# Fitting a minibinder to the strands of a cupin

A β-strand poses a double chemical problem for a binder. Its backbone needs precisely aligned hydrogen-bond partners, while its nonpolar side chains need a matching surface to shield them from water. This site, on a cupin domain-containing protein from Actinotalea sp., presented both demands to a 71-residue minibinder.

Every structure and binding change described here was computed by a model, not measured.

Target sequence: MRAFTIPSSPDQDSDSSGVTLDLLPGAMGASNVNVTHIAAGGTLGTHAPHHRQVFAVVSGRGRIQLVGGESYEIEAGMLVLWEAGEVHQTWATTEMTVVVMENLGVLDFAGRFPEIDLGATVGVADG

Starting binder: SDSVRVSSININVTEEDGKKTATITADPDTYGRKDAKLSELSSDDQRLIRRILRALGVPPEAWDAIIVRVR

Computed backbone of the complex, before any changes:
Amino acid sequence: MRAFTIPSSPDQDSDSSGVTLDLLPGAMGASNVNVTHIAAGGTLGTHAPHHRQVFAVVSGRGRIQLVGGESYEIEAGMLVLWEAGEVHQTWATTEMTVVVMENLGVLDFAGRFPEIDLGATVGVADG
Amino acid sequence: SDSVRVSSININVTEEDGKKTATITADPDTYGRKDAKLSELSSDDQRLIRRILRALGVPPEAWDAIIVRVR
């Protein structure tokens, strides 16, 4: 599991926000993308993806956990990359909209998605 | 208020002769329609779907003809 920041750009097509999230890395080949609306307090049940899975948070806040691992907060502007076979669960703290992409080919982050070190937030002592 | 409400949306993008095309299905929230135009979804869903289609390289001229199959 790896986490990234979703880049934002000035509003070109937004109805009201003034900033548009550039949600997805480049994907070569066929793609399957799911938009899911999760009610506050809802969960996506424990599952393991068959392929690498991009999990982008469009709005709201929640938590993720690898089975047997630590849990982490997630929020709008974060992207999680799940590797195939990583058994995990997601919980929505607020109403949350997520975009999930599975792609059998190559993902291209093009250096546009800065990686978040989730472990470092626990270990960082200095300001 | 007249928009079709859905609980999830699935976008499947394929490529044929160098041209990317998309098929879209959705799960109804309550009493969904079997098919809907993209323009009949909520404003937030329309905007999000268009951003996804753009990111995946689906030509904009194809967007308005897409039928959302609400299952």

In the starting model, the binder's first strand paired with the backbone of target S31, V33, V35 and H37. Its first helix covered a nonpolar patch that included target L23, L24, V58 and V99. Each variant below was made from the running best, and residues belong to the binder unless labelled as the target's.

## 1. D27->K/L48->I/I66->L

Helix residue L48 rested against target L23, V35, V58 and V99, while D27 in the second strand and I66 in a loop made no lasting contact. Carrying these changes, the binder was predicted to bind far better than the start, and it became the running best.

I48 kept target V35 and V58, and I9 now also leaned on that V35. Isoleucine's branching may suit this patch, but no single change could be credited.

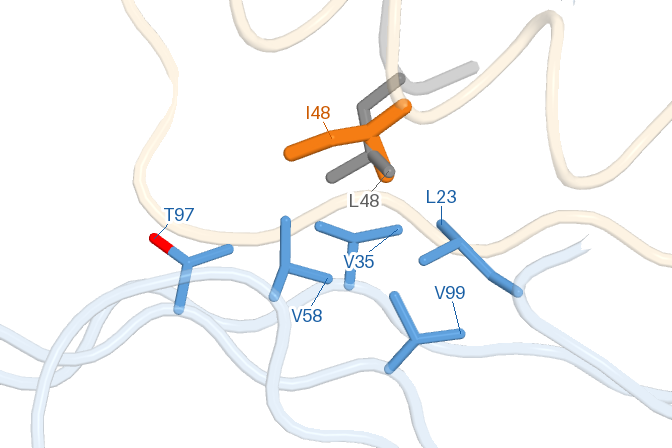
L48->I beside target L23, V35, V58 and V99, with the old side chain gray, the new one orange and target residues blue. Dashes in these pictures mark polar contacts in a single prediction; some don't hold up in repeat predictions, and the text doesn't count them.

## 2. K20->R/R54->I/L56->P

K20, in the second strand, grazed target A27 and G29. In the helix, R54 had no regular partner and L56 lay against target S31 and M101. The changes probably impaired binding severely.

The model could not place this binder reliably. Proline lacks the backbone NH that helices rely on, making P56 a reasonable suspect.

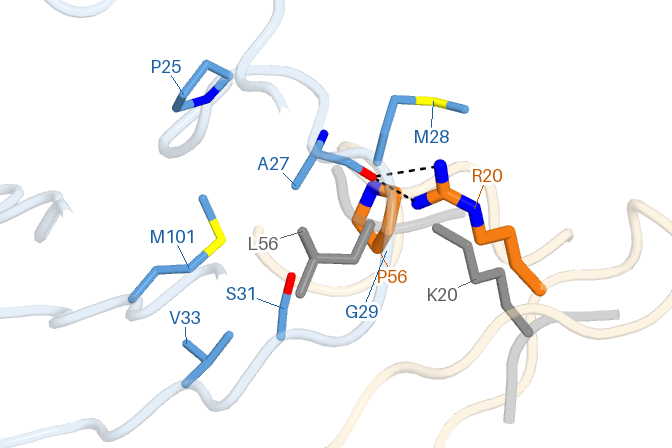
L56->P and K20->R with target A27, G29, S31 and M101.

## 3. I11->V

I11, in the first strand, paired with the backbone of target V33. Once valine was introduced, the modelled interaction persisted about unaltered, and I11 stayed.

V11 made the same hydrogen bond. Both residues are β-branched and favor strands, so the extra carbon seemed dispensable.

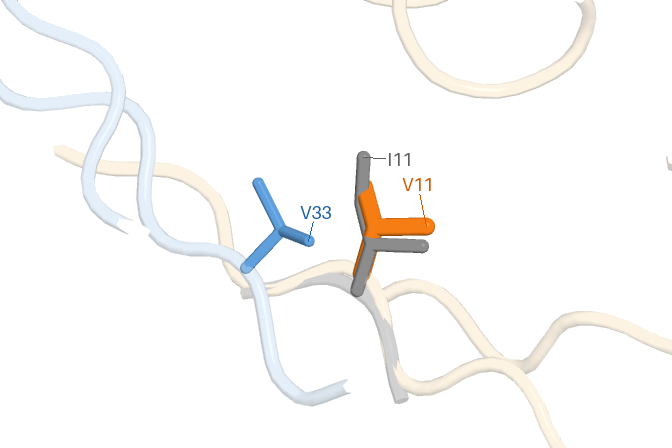
I11->V next to target V33.

## 4. L56->T

L56 sat against target S31 and M101. Following the change, the target was predicted to be bound better, and this variant became the running best.

T56 only brushed target A27, S31, V33 and M101. Elsewhere, N12 gained a hydrogen bond to target N32, and K20 settled against target G29 and bonded to its backbone. The smaller side chain may have let these polar groups seat more closely.

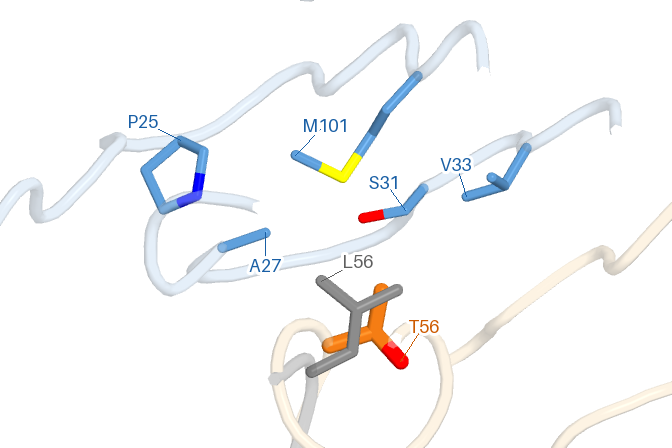
L56->T among target A27, S31, V33 and M101.

## 5. K27->D/S43->D/R47->E

Neither K27 nor helix residues S43 and R47 touched the target consistently. Predicted binding after these changes was reduced.

The binder shifted, E47 skimmed target V19, and I9 lost its packing against target V35. Added negative charge may have been unwelcome near the target's acidic stretch around D13.

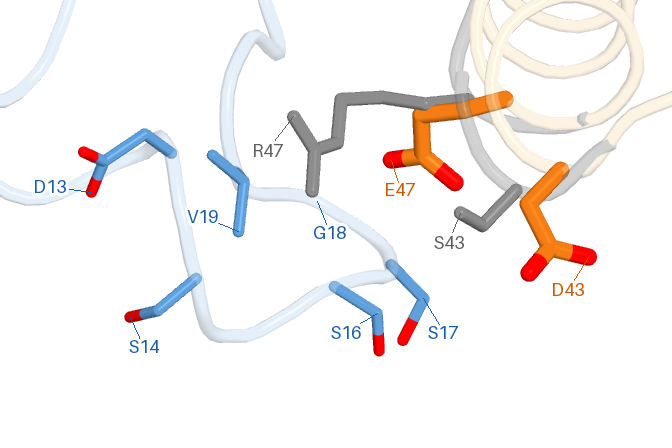
R47->E and S43->D with target D13, S14 and V19.

## 6. I9->K/D45->S/R51->Y

I9 met target V35 through both backbone and side chain. In the helix, D45 hydrogen-bonded to target H37, and R51 lay along target L23 and formed a salt bridge with target D13. The interface afterward was predicted to be far less stable.

No dependable binding geometry emerged. Plausibly, putting a charge beside a valine while replacing charged contact residues was too disruptive.

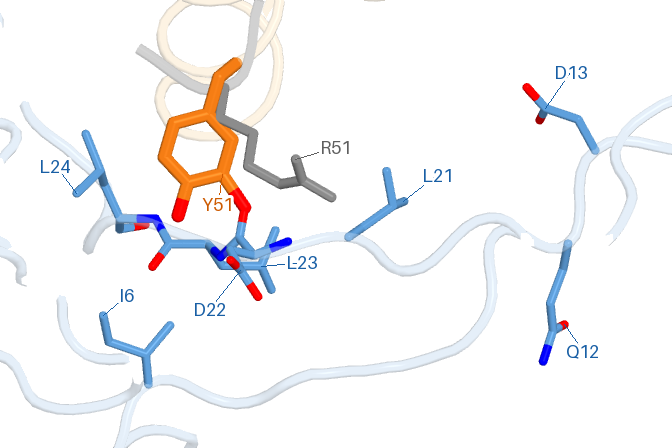
R51->Y with target D13, L21 and L23.

## 7. I9->V/N10->W/R54->N

I9 engaged target V35, N10 hydrogen-bonded to target N32 and N34, and R54 had no steady partner. With these changes, the binder was computed to bind worse than the running best.

V9 preserved its contacts and N54 remained unengaged. W10 lay against both target asparagines without bonding to them, suggesting that bulk was a poor substitute for amide pairing.

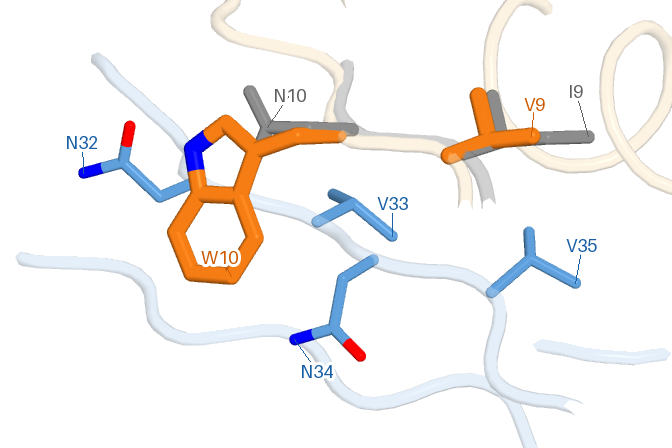
I9->V and N10->W along target N32, V33, N34 and V35.

## 8. K34->P/R51->A/W63->Y

R51 contacted target D13 and L23, whereas K34 in the third strand and W63 in the second helix had no lasting contacts. The model suggested that this combination impaired binding.

A51 still touched target L23, and R54 gained a hydrogen bond to the backbone of target L21. The missing salt bridge could explain the decline, as could a proline distorting the binder's sheet.

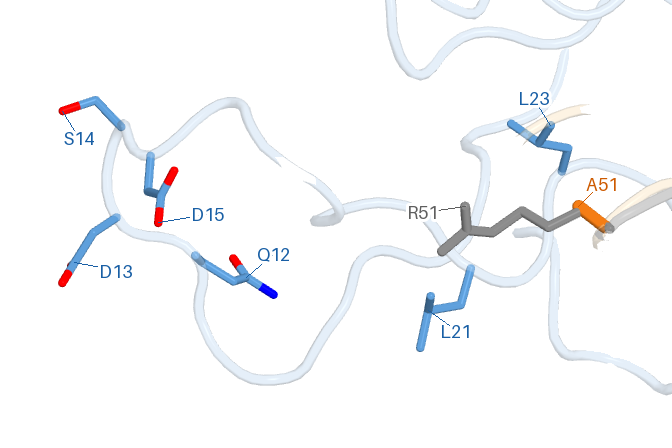
R51->A near target D13, L21 and L23.

## 9. N10->I/I11->L/V13->E

N10 bonded to target N32 and N34, while I11 and V13 paired with the backbone of target V33 and S31. Once these changes were introduced, the predicted interaction weakened sharply.

The binder's position became uncertain. Losing an amide along with two strand-favoring residues may have undermined the pairing.

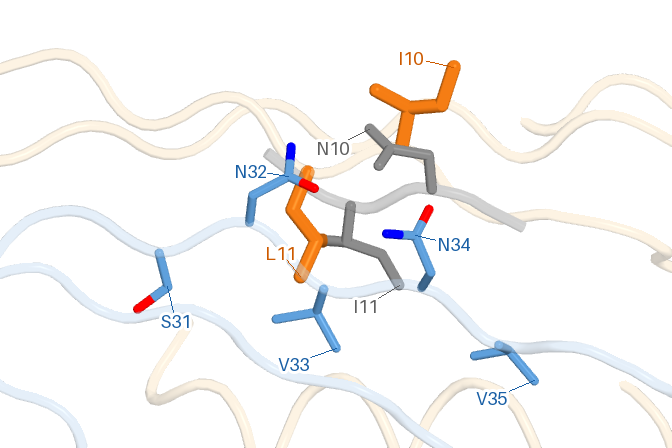
I11->L and N10->I, with the variant laid onto the earlier design's pose, beside target S31 through V35.

## 10. R47->E/I48->L/T56->F

R47 had no consistent partner, I48 pressed against target V35 and V58, and T56 made only glancing contacts. Following these changes, the target was expected to be bound worse than by the running best.

E47 stayed unengaged, L48 added target V99, and F56 met target A30 and V33. However, hydrogen bonds were lost from N10 to target N34 and from K20 to target A27 and G29. The large ring may have unseated this polar network, though it was not tested alone.

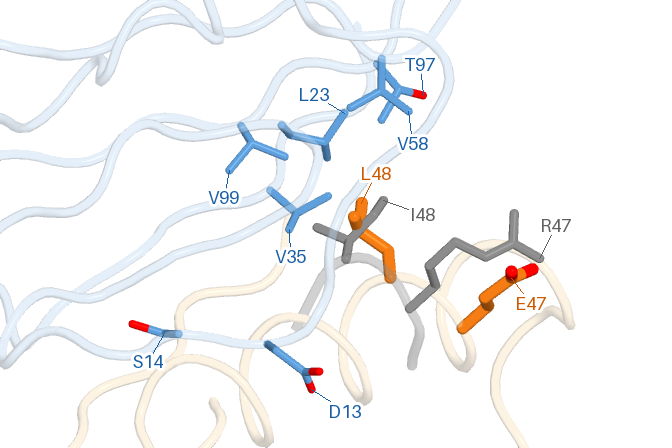
I48->L and R47->E with target D13, V35, V58 and V99.

## 11. S7->P/V13->L/R54->Q

S7, in the first strand, lightly touched target V35, T36 and H37. V13 paired with target S31, and R54 lacked a steady partner. The modelled interface was less stable after the changes.

P7 met target N34, L13 added packing against target S31, and Q54 found no partner, while K20 stopped resting on target G29. Proline and leucine may have suited the strand less well.

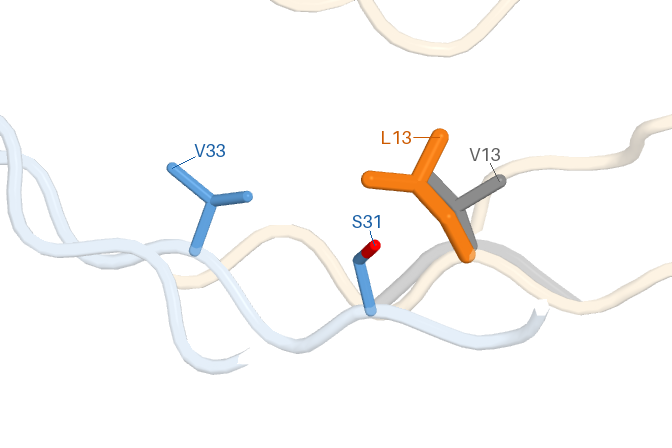
V13->L beside target S31 and V33.

## 12. V6->M/I11->R/R51->K

Loop residue V6 grazed target H37, I11 paired with target V33, and R51 formed the salt bridge to target D13. Carrying these changes, the binder was greatly impaired in predicted binding.

The model found no convincing placement. One possible cause was the cost of bringing charged R11 close to the target's valines.

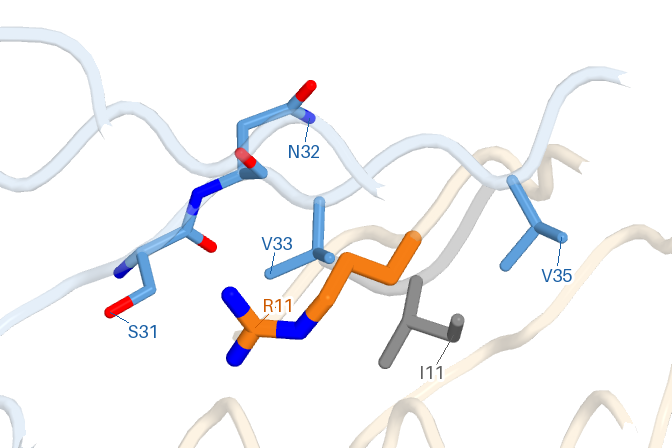
I11->R, with the variant laid onto the earlier design's pose, near target S31, V33 and V35.

## 13. I9->R/I11->L/R47->I

I9 and I11 paired with target V35 and V33, while R47 made no lasting contact. These changes probably impaired binding by a wide margin.

Both backbone pairings survived, L11 leaned on target V33, and I47 stayed unengaged. But the binder shifted, R9 lacked the packing against target V35, and N10 and N12 lost their bonds to the target's asparagines. As in variant 6, a charge at position 9 may have been poorly accommodated.

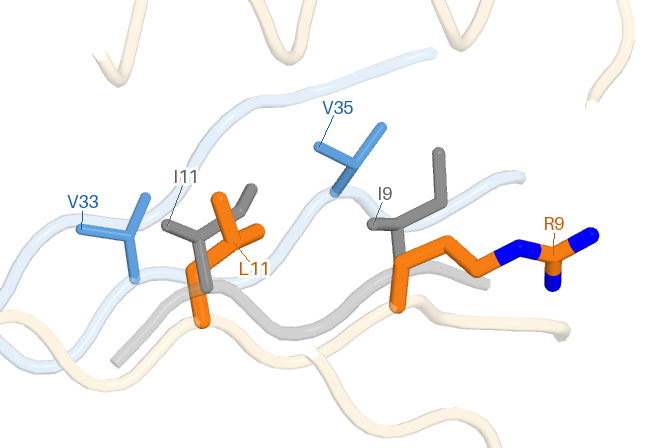
I11->L and I9->R with target V33 and V35.

## 14. V6->T

V6 made only faint contact with target H37. Computed binding after this single change was reduced.

T6 brushed target T36, H37 and I38, and N10 gained a bond to the backbone of target V33, but I9 lost its packing against target V35. Threonine is about valine's size, so its polarity may have nudged the strand out of its best fit.

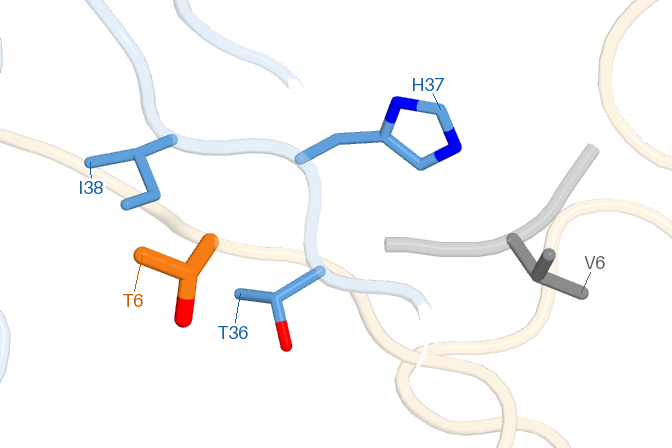
V6->T, with the old binder laid onto the new pose, near target T36, H37 and I38.

## 15. S7->M/V13->F/R50->M

S7 skimmed target V35 through H37, V13 paired with target S31, and helix residue R50 had no regular contact. The resulting interface was predicted to be much less stable.

M7 paired with target H37, F13 spread over target S31 through V33, and I9 gained a bond to target N34, while M50 remained unengaged. N10 lost its bond to target N34, and K20 lost its bond to target A27 and its packing against target G29. These mixed shifts did not explain so large a drop.

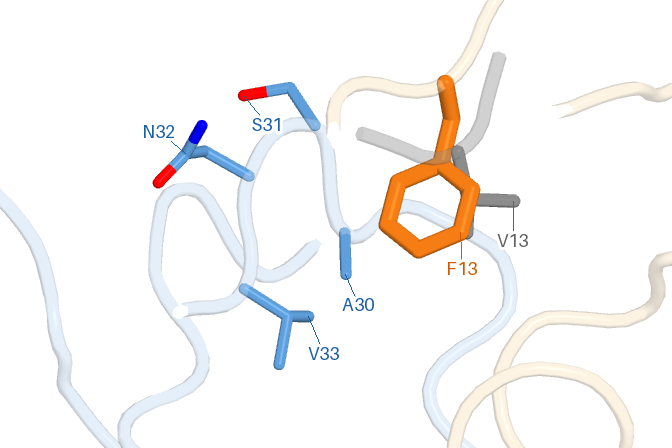
V13->F with target A30, S31, N32 and V33.

## 16. I9->V

I9 both bonded to and nestled against target V35. Following the change, the target was predicted to be bound about as well as before, and I9 stayed.

V9 kept both interactions. This suggested that the decline in variant 7 arose from its other changes, most likely N10->W.

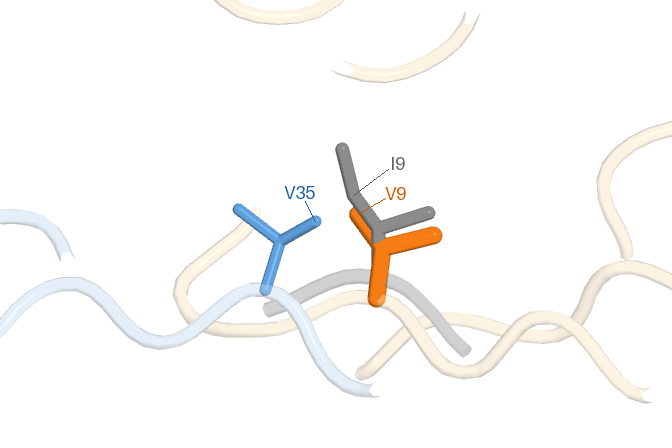
I9->V beside target V35.

## The resulting design

Variant 4 was the overall best, carrying D27->K/L48->I/L56->T/I66->L. It was predicted to bind far better than the start, with a confidently modelled interface.

Final binder: SDSVRVSSININVTEEDGKKTATITAKPDTYGRKDAKLSELSSDDQRIIRRILRATGVPPEAWDALIVRVR

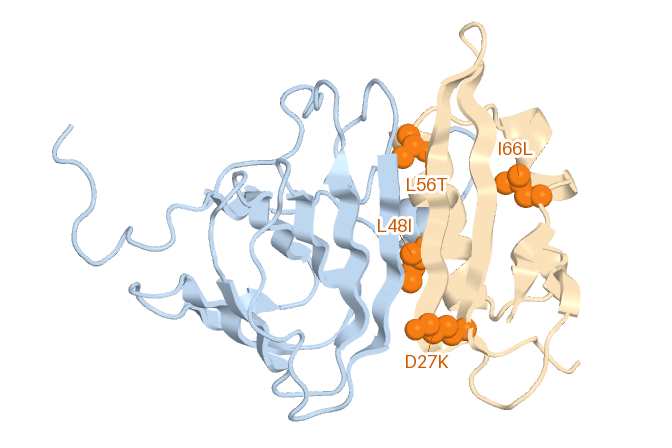
The whole final complex, with the target pale blue, the binder pale orange and side chains that differ from the start as orange spheres.

## What this target wants from a binder

The predictions favored a strand whose positions 9, 11 and 13 paired with target V35, V33 and S31 and carried nonpolar, β-branched side chains. Isoleucine or valine served at either 9 or 11. Between them, N10 and N12 supplied amides for the target's asparagines, while K20 bonded to the backbone of target A27 and G29.

In the helix, the favored design set I48, I52 and A55 against the nonpolar patch, D45 against target H37 and R51 against target D13. Single changes supported threonine over leucine at 56, and valine over threonine at loop position 6.

The predictions disfavored variants with charges at 9, 11 or 13, new prolines, aromatic rings at 10, 13 or 56, added acids at 43 and 47, or a replacement for R51, though all of these came bundled with other changes. They gave no reason to seek extra packing at the expense of the hydrogen bonds made by N10 and K20.